# Fitting an antibody to ribose 5-phosphate isomerase B

A lysine projects from a helix of the target, clostridial ribose 5-phosphate isomerase B, and meets both chains of the starting antibody Fv.

Target: MKIGFGNDHAARGEIRAELMEHLKSRGHEVVDFGYAGEGAADYPVYARKVAHAVLSGEVECGILVCGTGIGMSIAANKVHGIRCAVCPDAYSAEKAREHNNANMIAIGARVVGPESLKVIMDSYLGATYNPKYDHRIAQIAEIEQAGE

Starting Fv: VH: EVKLHQSGAELVNPGASVKISCKAPGYNFAVPGIEWVKQRPGHGLEWIGEINLKNGKTNYNEKFKDKATFTADTSSNTAYMQLSSLTSDDSAVYYCAKEAIVYWGQGTTVTVSS VL: DIELTQSPSSMYASLGERVTITCKASQDVDNAINWFQQKPGKSPKTLIYHADTLLDGVPSRFSGSGSGQDYSLIISSLEFEDMGIYYCLQMDKNTATFGGGTKLELK

Folding the sequences together gives this model.
């Protein structure tokens, strides 16, 4: 798959490199949206970049990595058309795709170790959406369309 | 409150083709699938297949893959089903549906004259 | 292919009676069951989706239950407007199949 990868300072340096290399070793193409710097990062900037890449079709899905995944998920979900799930474990990651058709996930580098992050990403990427949930997905989109 | 609006009834000759339309105004691309269903008295309901209105991708029931052809016009939110080489067995009411067959169109009656 | 067997194929019931219609799948369909009603000459009207979830605007006397291979539609107190044919359908793993229907008539 072609994957948009985004992170904040909690996943900078060796962690982001290790995670992106894992995705490449699984046969995925990774588009790196950053943050590649050394200082603190404004996580909404990078969540937003990946979200737009998903919507434009530049990438097939997005993976966001920050301390907990929560902040980047909140920011990504403000972009219309994005369904970003915080995934603390492999079961949540599988269901994020299978049940909720998440087009992005967010994971926490301070919540789990690097090997667990890899398993979470693999579980999301290996899952297939089940269309039996379409009516519920449509209701999510209706809330968004209404601008509530 | 999206209503599926199908084209009108068709009376056609054996061996001909017919094309049925299904318009979905206010279409939600988060759930872009349109299903097609055949109903005949005494034969129940049969799923023909689906089309994705966003990207045109199709999935056919194997039984109908040589009978039905799906197309879409994304700009008008309209799905089409063409039925070819019509026989009396193709006389039926045809429905489009959406959101995993939760909402149904009004149906299109196709009558193949003998 | 997944087969759905509805029971009964037809029935008579009195106003106010509790009515139960069953749908048995040939394999586990993981709650991918919809129930719909069809009146003569009309298009189908969905009542229940995902085995047990009532569609908005459907009267609360309708309910769905079940899991695995065995599913039921229940009308707690039959009303005159409930006459018609009831169908189950399954839509698991990108295919759909339909039950044979249950014709419900006033006794």
């Amino acid at each position: 798959m072609k994957i948009g990868f985004g992170n904040d300072h909690a996943a900078r340096g060796e962690i982001r490199a290790e995670l992106m290399e894992h995705l490449k070793s699984r046969g995925h193409e990774v588009v790196d949206f950053g943050y590649a710097g050394e200082g603190a990062a404004d996580y909404p900037v990078y969540a937003r970049k990946v979200a737009h890449a998903v919507l434009s079709g530049e990438v097939e899905c997005g993976i966001l990595v920050c301390g907990t995944g929560i902040g980047m998920s909140i920011a990504a979900n403000k972009v219309h058309g994005i369904r970003c799930a915080v995934c603390p474990d492999a079961y949540s990651a599988e269901k994020a795709r299978e049940h909720n058709n998440a087009n992005m996930i967010a994971i926490g580098a301070r919540v789990v170790g690097p090997e667990s992050l890899k398993v979470i990403m693999d579980s999301y990427l290996g899952a297939t959406y089940n269309p039996k949930y379409d009516h519920r997905i449509a209701q999510i989109a209706e809330i968004e369309q209404a601008g509530e | 409150e999206v209503k599926l609006h199908q084209s009108g009834a068709e009376l056609v000759n054996p061996g001909a083709s017919v094309k049925i339309s299904c318009k979905a105004p206010g279409y939600n691309f988060a759930v872009p699938g349109i299903e097609w269903v055949k109903q005949r008295p005494g034969h129940g309901l049969e799923w023909i297949g689906e089309i994705n209105l966003k990207n045109g991708k199709t999935n056919y029931n194997e039984k109908f893959k040589d009978k039905a052809t799906f197309t879409a016009d994304t700009s008008s939110n309209t799905a089409y089903m063409q039925l070819s080489s019509l026989t009396s067995d193709d006389s039926a009411v045809y429905y489009c549906a959406k959101e995993a067959i939760v909402y149904w169109g009004q149906g299109t009656t196709v009558t193949v004259s003998s | 292919d997944i087969e759905l067997t509805q029971s009964p194929s037809s029935m008579y019931a009195s106003l106010g009676e509790r009515v139960t219609i069953t749908c048995k799948a040939s394999q586990d369909v993981d709650n991918a069951i919809n129930w719909f009603q069809q009146k003569p000459g009309k298009s189908p009207k969905t009542l229940i989706y995902h085995a047990d979830t009532l569609l908005d605007g459907v009267p609360s006397r309708f309910s769905g239950s079940g899991s695995g291979q065995d599913y039921s539609l229940i009308i707690s107190s039959l009303e005159f407007e409930d006459m018609g044919i009831y169908y189950c359908l399954q839509m698991d793993k990108n295919t759909a199949t339909f039950g044979g229907g249950t014709k419900l008539e006033l006794k």

All structures here are computed, so every effect on binding is a prediction rather than a measurement. H: and L: mark the antibody's heavy and light chains, unprefixed residues belong to the target, and numbering is sequential along each chain. Each design modifies the incumbent, the best design so far.

## Design 1

Problem: L:Asp30 makes a salt bridge and a backbone hydrogen bond with Lys132. What does L:p.Asp30Ser do?

Solution: It ranks worse than the start. No reliable pose emerges, so lost charge attraction is only a possible explanation.

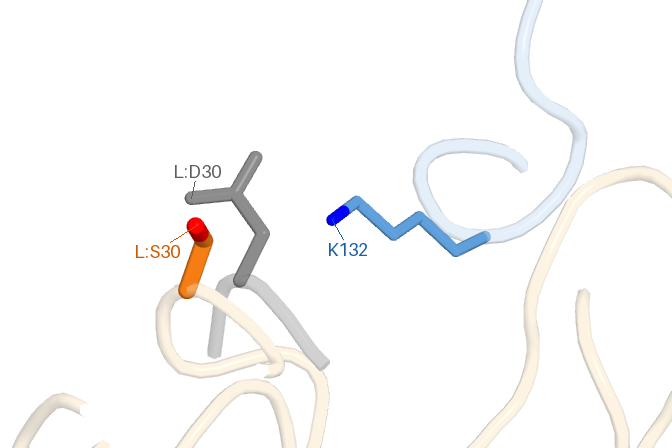
L:p.Asp30Ser beside Lys132, with the old side chain gray, the new one orange and the target blue. The close-ups each come from a single predicted structure, whose polar contacts are dashed; only those that persist from model to model count as bonds in the text.

## Design 2

Problem: Framework residue L:Tyr49 rests against His135. How does L:p.Tyr49Lys fare?

Solution: It underperforms badly in silico. The pose is uncertain, but lysine may both sacrifice ring packing and repel nearby Arg136.

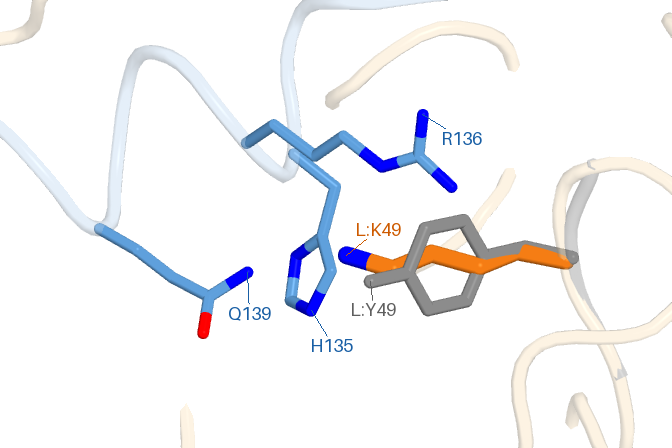
L:p.Tyr49Lys laid onto the earlier pose, with His135, Arg136 and Gln139.

## Design 3

Problem: H:Phe29 in CDR-H1 has no stable target contact. Does H:p.Phe29Val matter?

Solution: The ranking is essentially unchanged, and the incumbent stays. Valine also makes no lasting contact, which probably explains the tie.

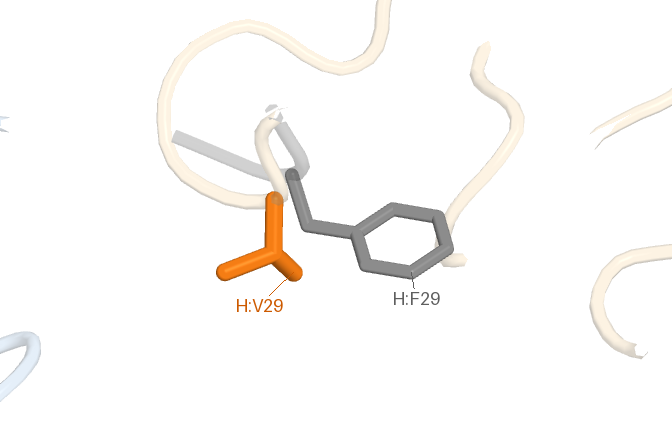
H:p.Phe29Val, with no target residue close enough to draw.

## Design 4

Problem: L:Thr53 in CDR-L2 hydrogen-bonds to Arg136. What follows from L:p.Thr53Asp?

Solution: This design outperforms the start in silico and becomes the incumbent. Aspartate forms a salt bridge with Arg136, and that charge pairing likely helps. Elsewhere, L:Tyr49 gains a hydrogen bond to the Lys132 backbone, while L:Asp30 releases Lys132 and H:Asn28 loses its bond to Ala138.

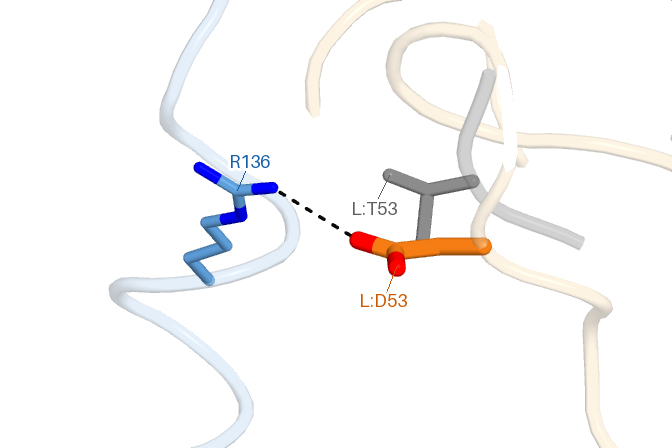
L:p.Thr53Asp beside Arg136.

## Design 5

Problem: L:Leu55 in CDR-L2 only grazes His135. How does the aromatic replacement L:p.Leu55Tyr compare?

Solution: It ranks worse. Tyrosine lies against His135 and L:Asp30 regains Lys132, but L:Tyr49 loses its contacts with Lys132 and Arg136. The larger ring may unsettle its neighbors.

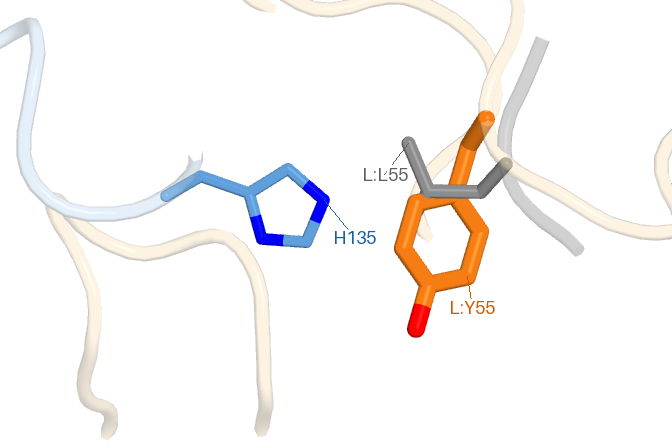
L:p.Leu55Tyr beside His135.

## Design 6

Problem: H:Gly33 in CDR-H1 makes no consistent target contact. What happens with H:p.Gly33Arg?

Solution: The design ranks better, and the mutation is carried forward. Arginine reaches Tyr129 and Pro131 and forms a salt bridge with Asp134, suggesting that both its length and its charge suit this patch.

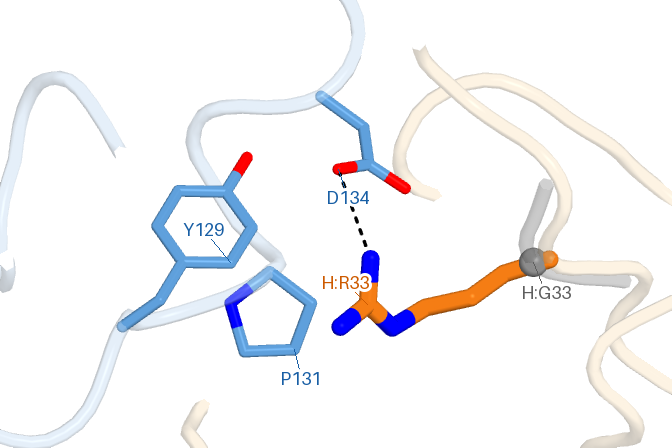
H:p.Gly33Arg with Tyr129, Pro131 and Asp134.

## Design 7

Problem: H:Val31 in CDR-H1 contacts Asp134, Ile137 and Ala138; H:Val102 in CDR-H3 meets His135; L:Asp92 in CDR-L3 brushes Asn130 and Pro131. What comes of combining H:p.Val31Ser, H:p.Val102Ile and L:p.Asp92Gly?

Solution: Together they rank far worse. Serine keeps only Asp134, while isoleucine and glycine retain their predecessors' contacts. Lost hydrophobic packing at H:31 is a plausible cause, though no mutation is tested alone.

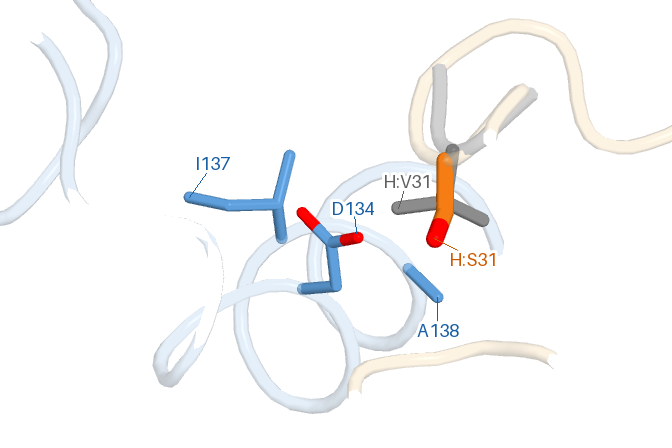
H:p.Val31Ser with Asp134, Ile137 and Ala138.

## Design 8

Problem: H:Val31 covers Asp134, Ile137 and Ala138; L:Tyr49 engages Lys132, His135 and Arg136; L:His50 in CDR-L2 touches Tyr133 and Arg136. What do H:p.Val31Ala, L:p.Tyr49Ile and L:p.His50Thr do together?

Solution: In silico, the trio underperforms by a wide margin. Alanine retains only Asp134, isoleucine only His135, and threonine scarcely reaches Tyr133. Smaller side chains probably cover the helix less well, but their effects cannot be separated.

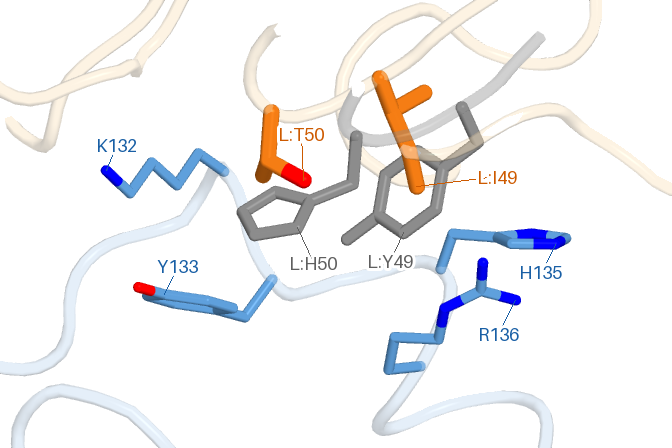
L:p.Tyr49Ile and L:p.His50Thr with Lys132, Tyr133, His135 and Arg136.

## Design 9

Problem: L:Thr95 in CDR-L3 has no regular partner on the target. What is the effect of L:p.Thr95Ser?

Solution: The design ranks about level and is not adopted. Serine finds no partner either, so the methyl group seems dispensable.

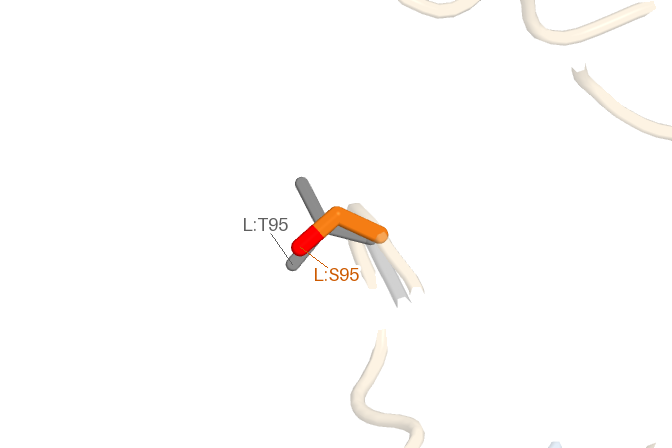
L:p.Thr95Ser, with no target residue within drawing range.

## Design 10

Problem: L:Tyr49 hydrogen-bonds to the Lys132 backbone and leans on His135 and Arg136. Where does L:p.Tyr49Gly rank?

Solution: It ranks worse than the incumbent. Glycine holds none of these contacts. Together with the lysine result, this suggests that tyrosine's ring and hydroxyl suit the site.

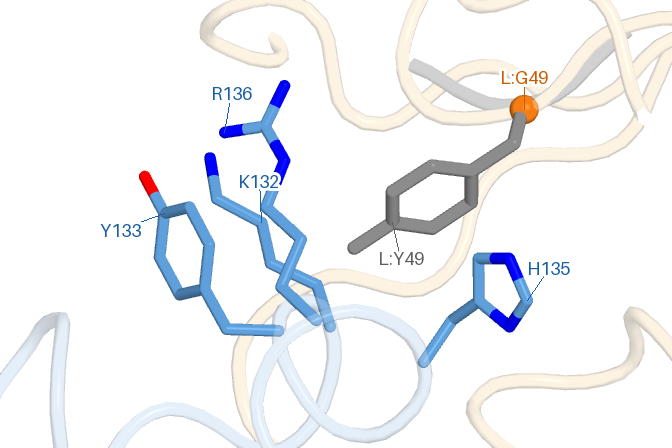
L:p.Tyr49Gly with Lys132, Tyr133, His135 and Arg136.

## Design 11

Problem: H:Arg33 pairs with Asp134 and lies against Tyr129 and Pro131. What does H:p.Arg33Pro bring?

Solution: The design ranks far worse. Its pose cannot be placed with confidence, but proline removes the positive charge and may also distort the loop.

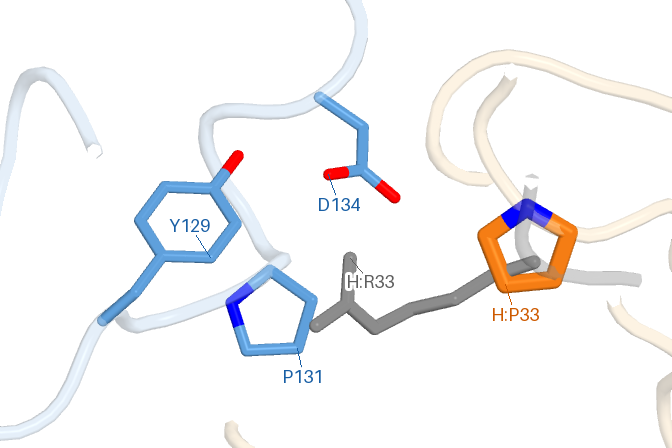
H:p.Arg33Pro with Tyr129, Pro131 and Asp134.

## Design 12

Problem: What if H:p.Arg33Ser replaces the same arginine, partner to Tyr129, Pro131 and Asp134, with a small polar residue?

Solution: Serine underperforms arginine in silico. It merely skims Asp134, supporting the inference that reach and charge matter here.

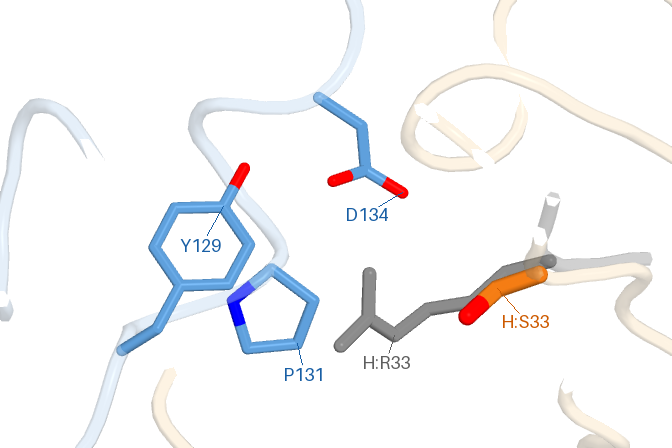
H:p.Arg33Ser with Tyr129, Pro131 and Asp134.

## Design 13

Problem: L:Lys93 in CDR-L3 hydrogen-bonds to the Thr128 backbone and touches Asn130 and Pro131. How does L:p.Lys93Asn compare?

Solution: The two are roughly tied, so lysine stays. Asparagine loses these contacts, while L:Asn94 picks up Pro131. The lysine's contacts may simply contribute little.

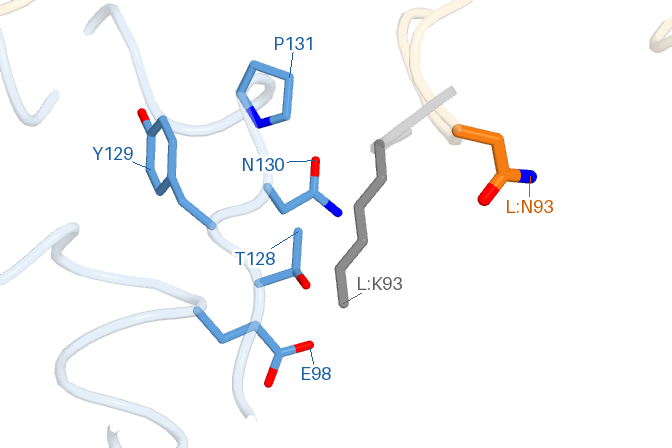
L:p.Lys93Asn with Glu98, Thr128, Tyr129, Asn130 and Pro131.

## Design 14

Problem: H:Val102 sits against His135. What happens when H:p.Val102Thr exchanges a methyl for a hydroxyl?

Solution: The result ranks worse. Threonine still meets His135, but L:Tyr49 trades its Lys132 and Arg136 contacts for a hydrogen bond to Gln139. That shift, or the cost of shielding a hydroxyl from water, may be responsible.

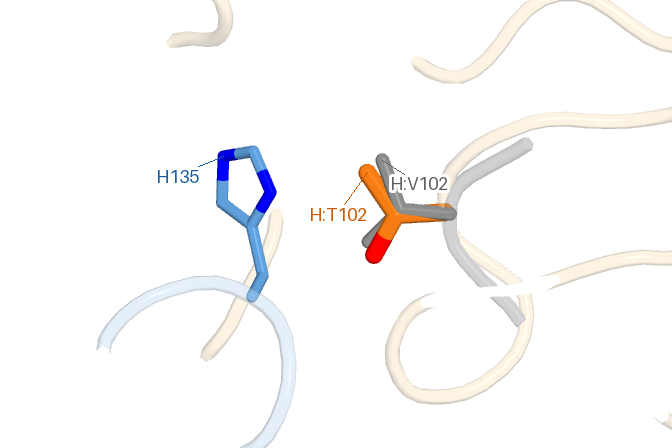
H:p.Val102Thr beside His135.

## Design 15

Problem: In CDR-L3, L:Met91 touches Pro131, while L:Asn94, like H:Ile101 in CDR-H3, lacks a stable target contact. How do H:p.Ile101Phe, L:p.Met91His and L:p.Asn94Gly fare together?

Solution: The combination outperforms the incumbent in silico and replaces it. Histidine settles against Lys132, glycine brushes Pro131, and phenylalanine has no lasting target contact. Lys132 also regains both bonds with L:Asp30 and meets L:His50. Fuller enclosure of this lysine may explain the gain, but no single mutation can take the credit.

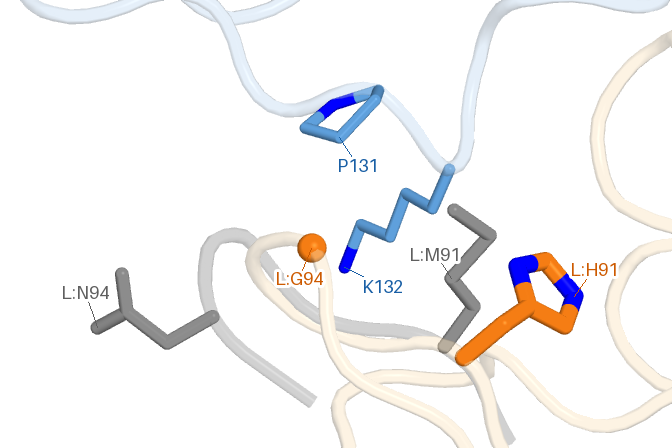
L:p.Met91His and L:p.Asn94Gly with Pro131 and Lys132.

## What the target wants

Design 15 is the overall best and ranks far better than the start, with a confidently predicted interface. It carries H:p.Gly33Arg, H:p.Ile101Phe, L:p.Thr53Asp, L:p.Met91His and L:p.Asn94Gly.

Final Fv: VH: EVKLHQSGAELVNPGASVKISCKAPGYNFAVPRIEWVKQRPGHGLEWIGEINLKNGKTNYNEKFKDKATFTADTSSNTAYMQLSSLTSDDSAVYYCAKEAFVYWGQGTTVTVSS VL: DIELTQSPSSMYASLGERVTITCKASQDVDNAINWFQQKPGKSPKTLIYHADDLLDGVPSRFSGSGSGQDYSLIISSLEFEDMGIYYCLQHDKGTATFGGGTKLELK

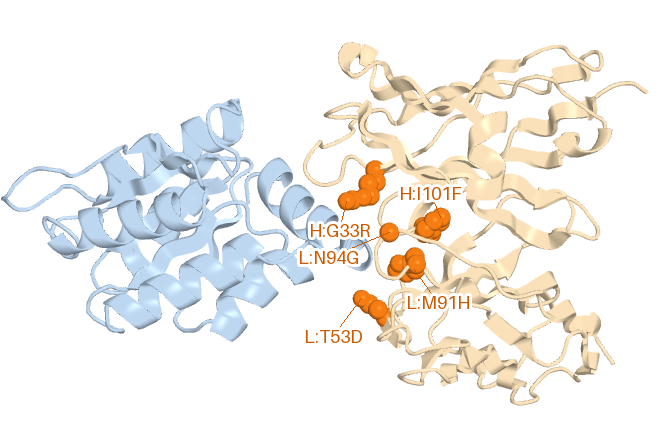
The final complex, with the target pale blue, the binder pale orange and side chains that differ from the start as orange spheres.

The predictions favor complementary charges: a long, positive side chain at H:33 for Asp134, and aspartates at L:30 and L:92 for Lys132, which L:His50 and L:His91 also flank. They favor aspartate at L:53 too, although its salt bridge with Arg136 is not among the final modelled contacts.

For packing, they prefer tyrosine at L:49 and a nonpolar residue at H:102 around His135, and probably valine at H:31 against Ile137 and Ala138. They argue against serine or proline at H:33, lysine or glycine at L:49, serine at L:30, threonine at H:102 and tyrosine at L:55, where a closer contact comes with losses nearby.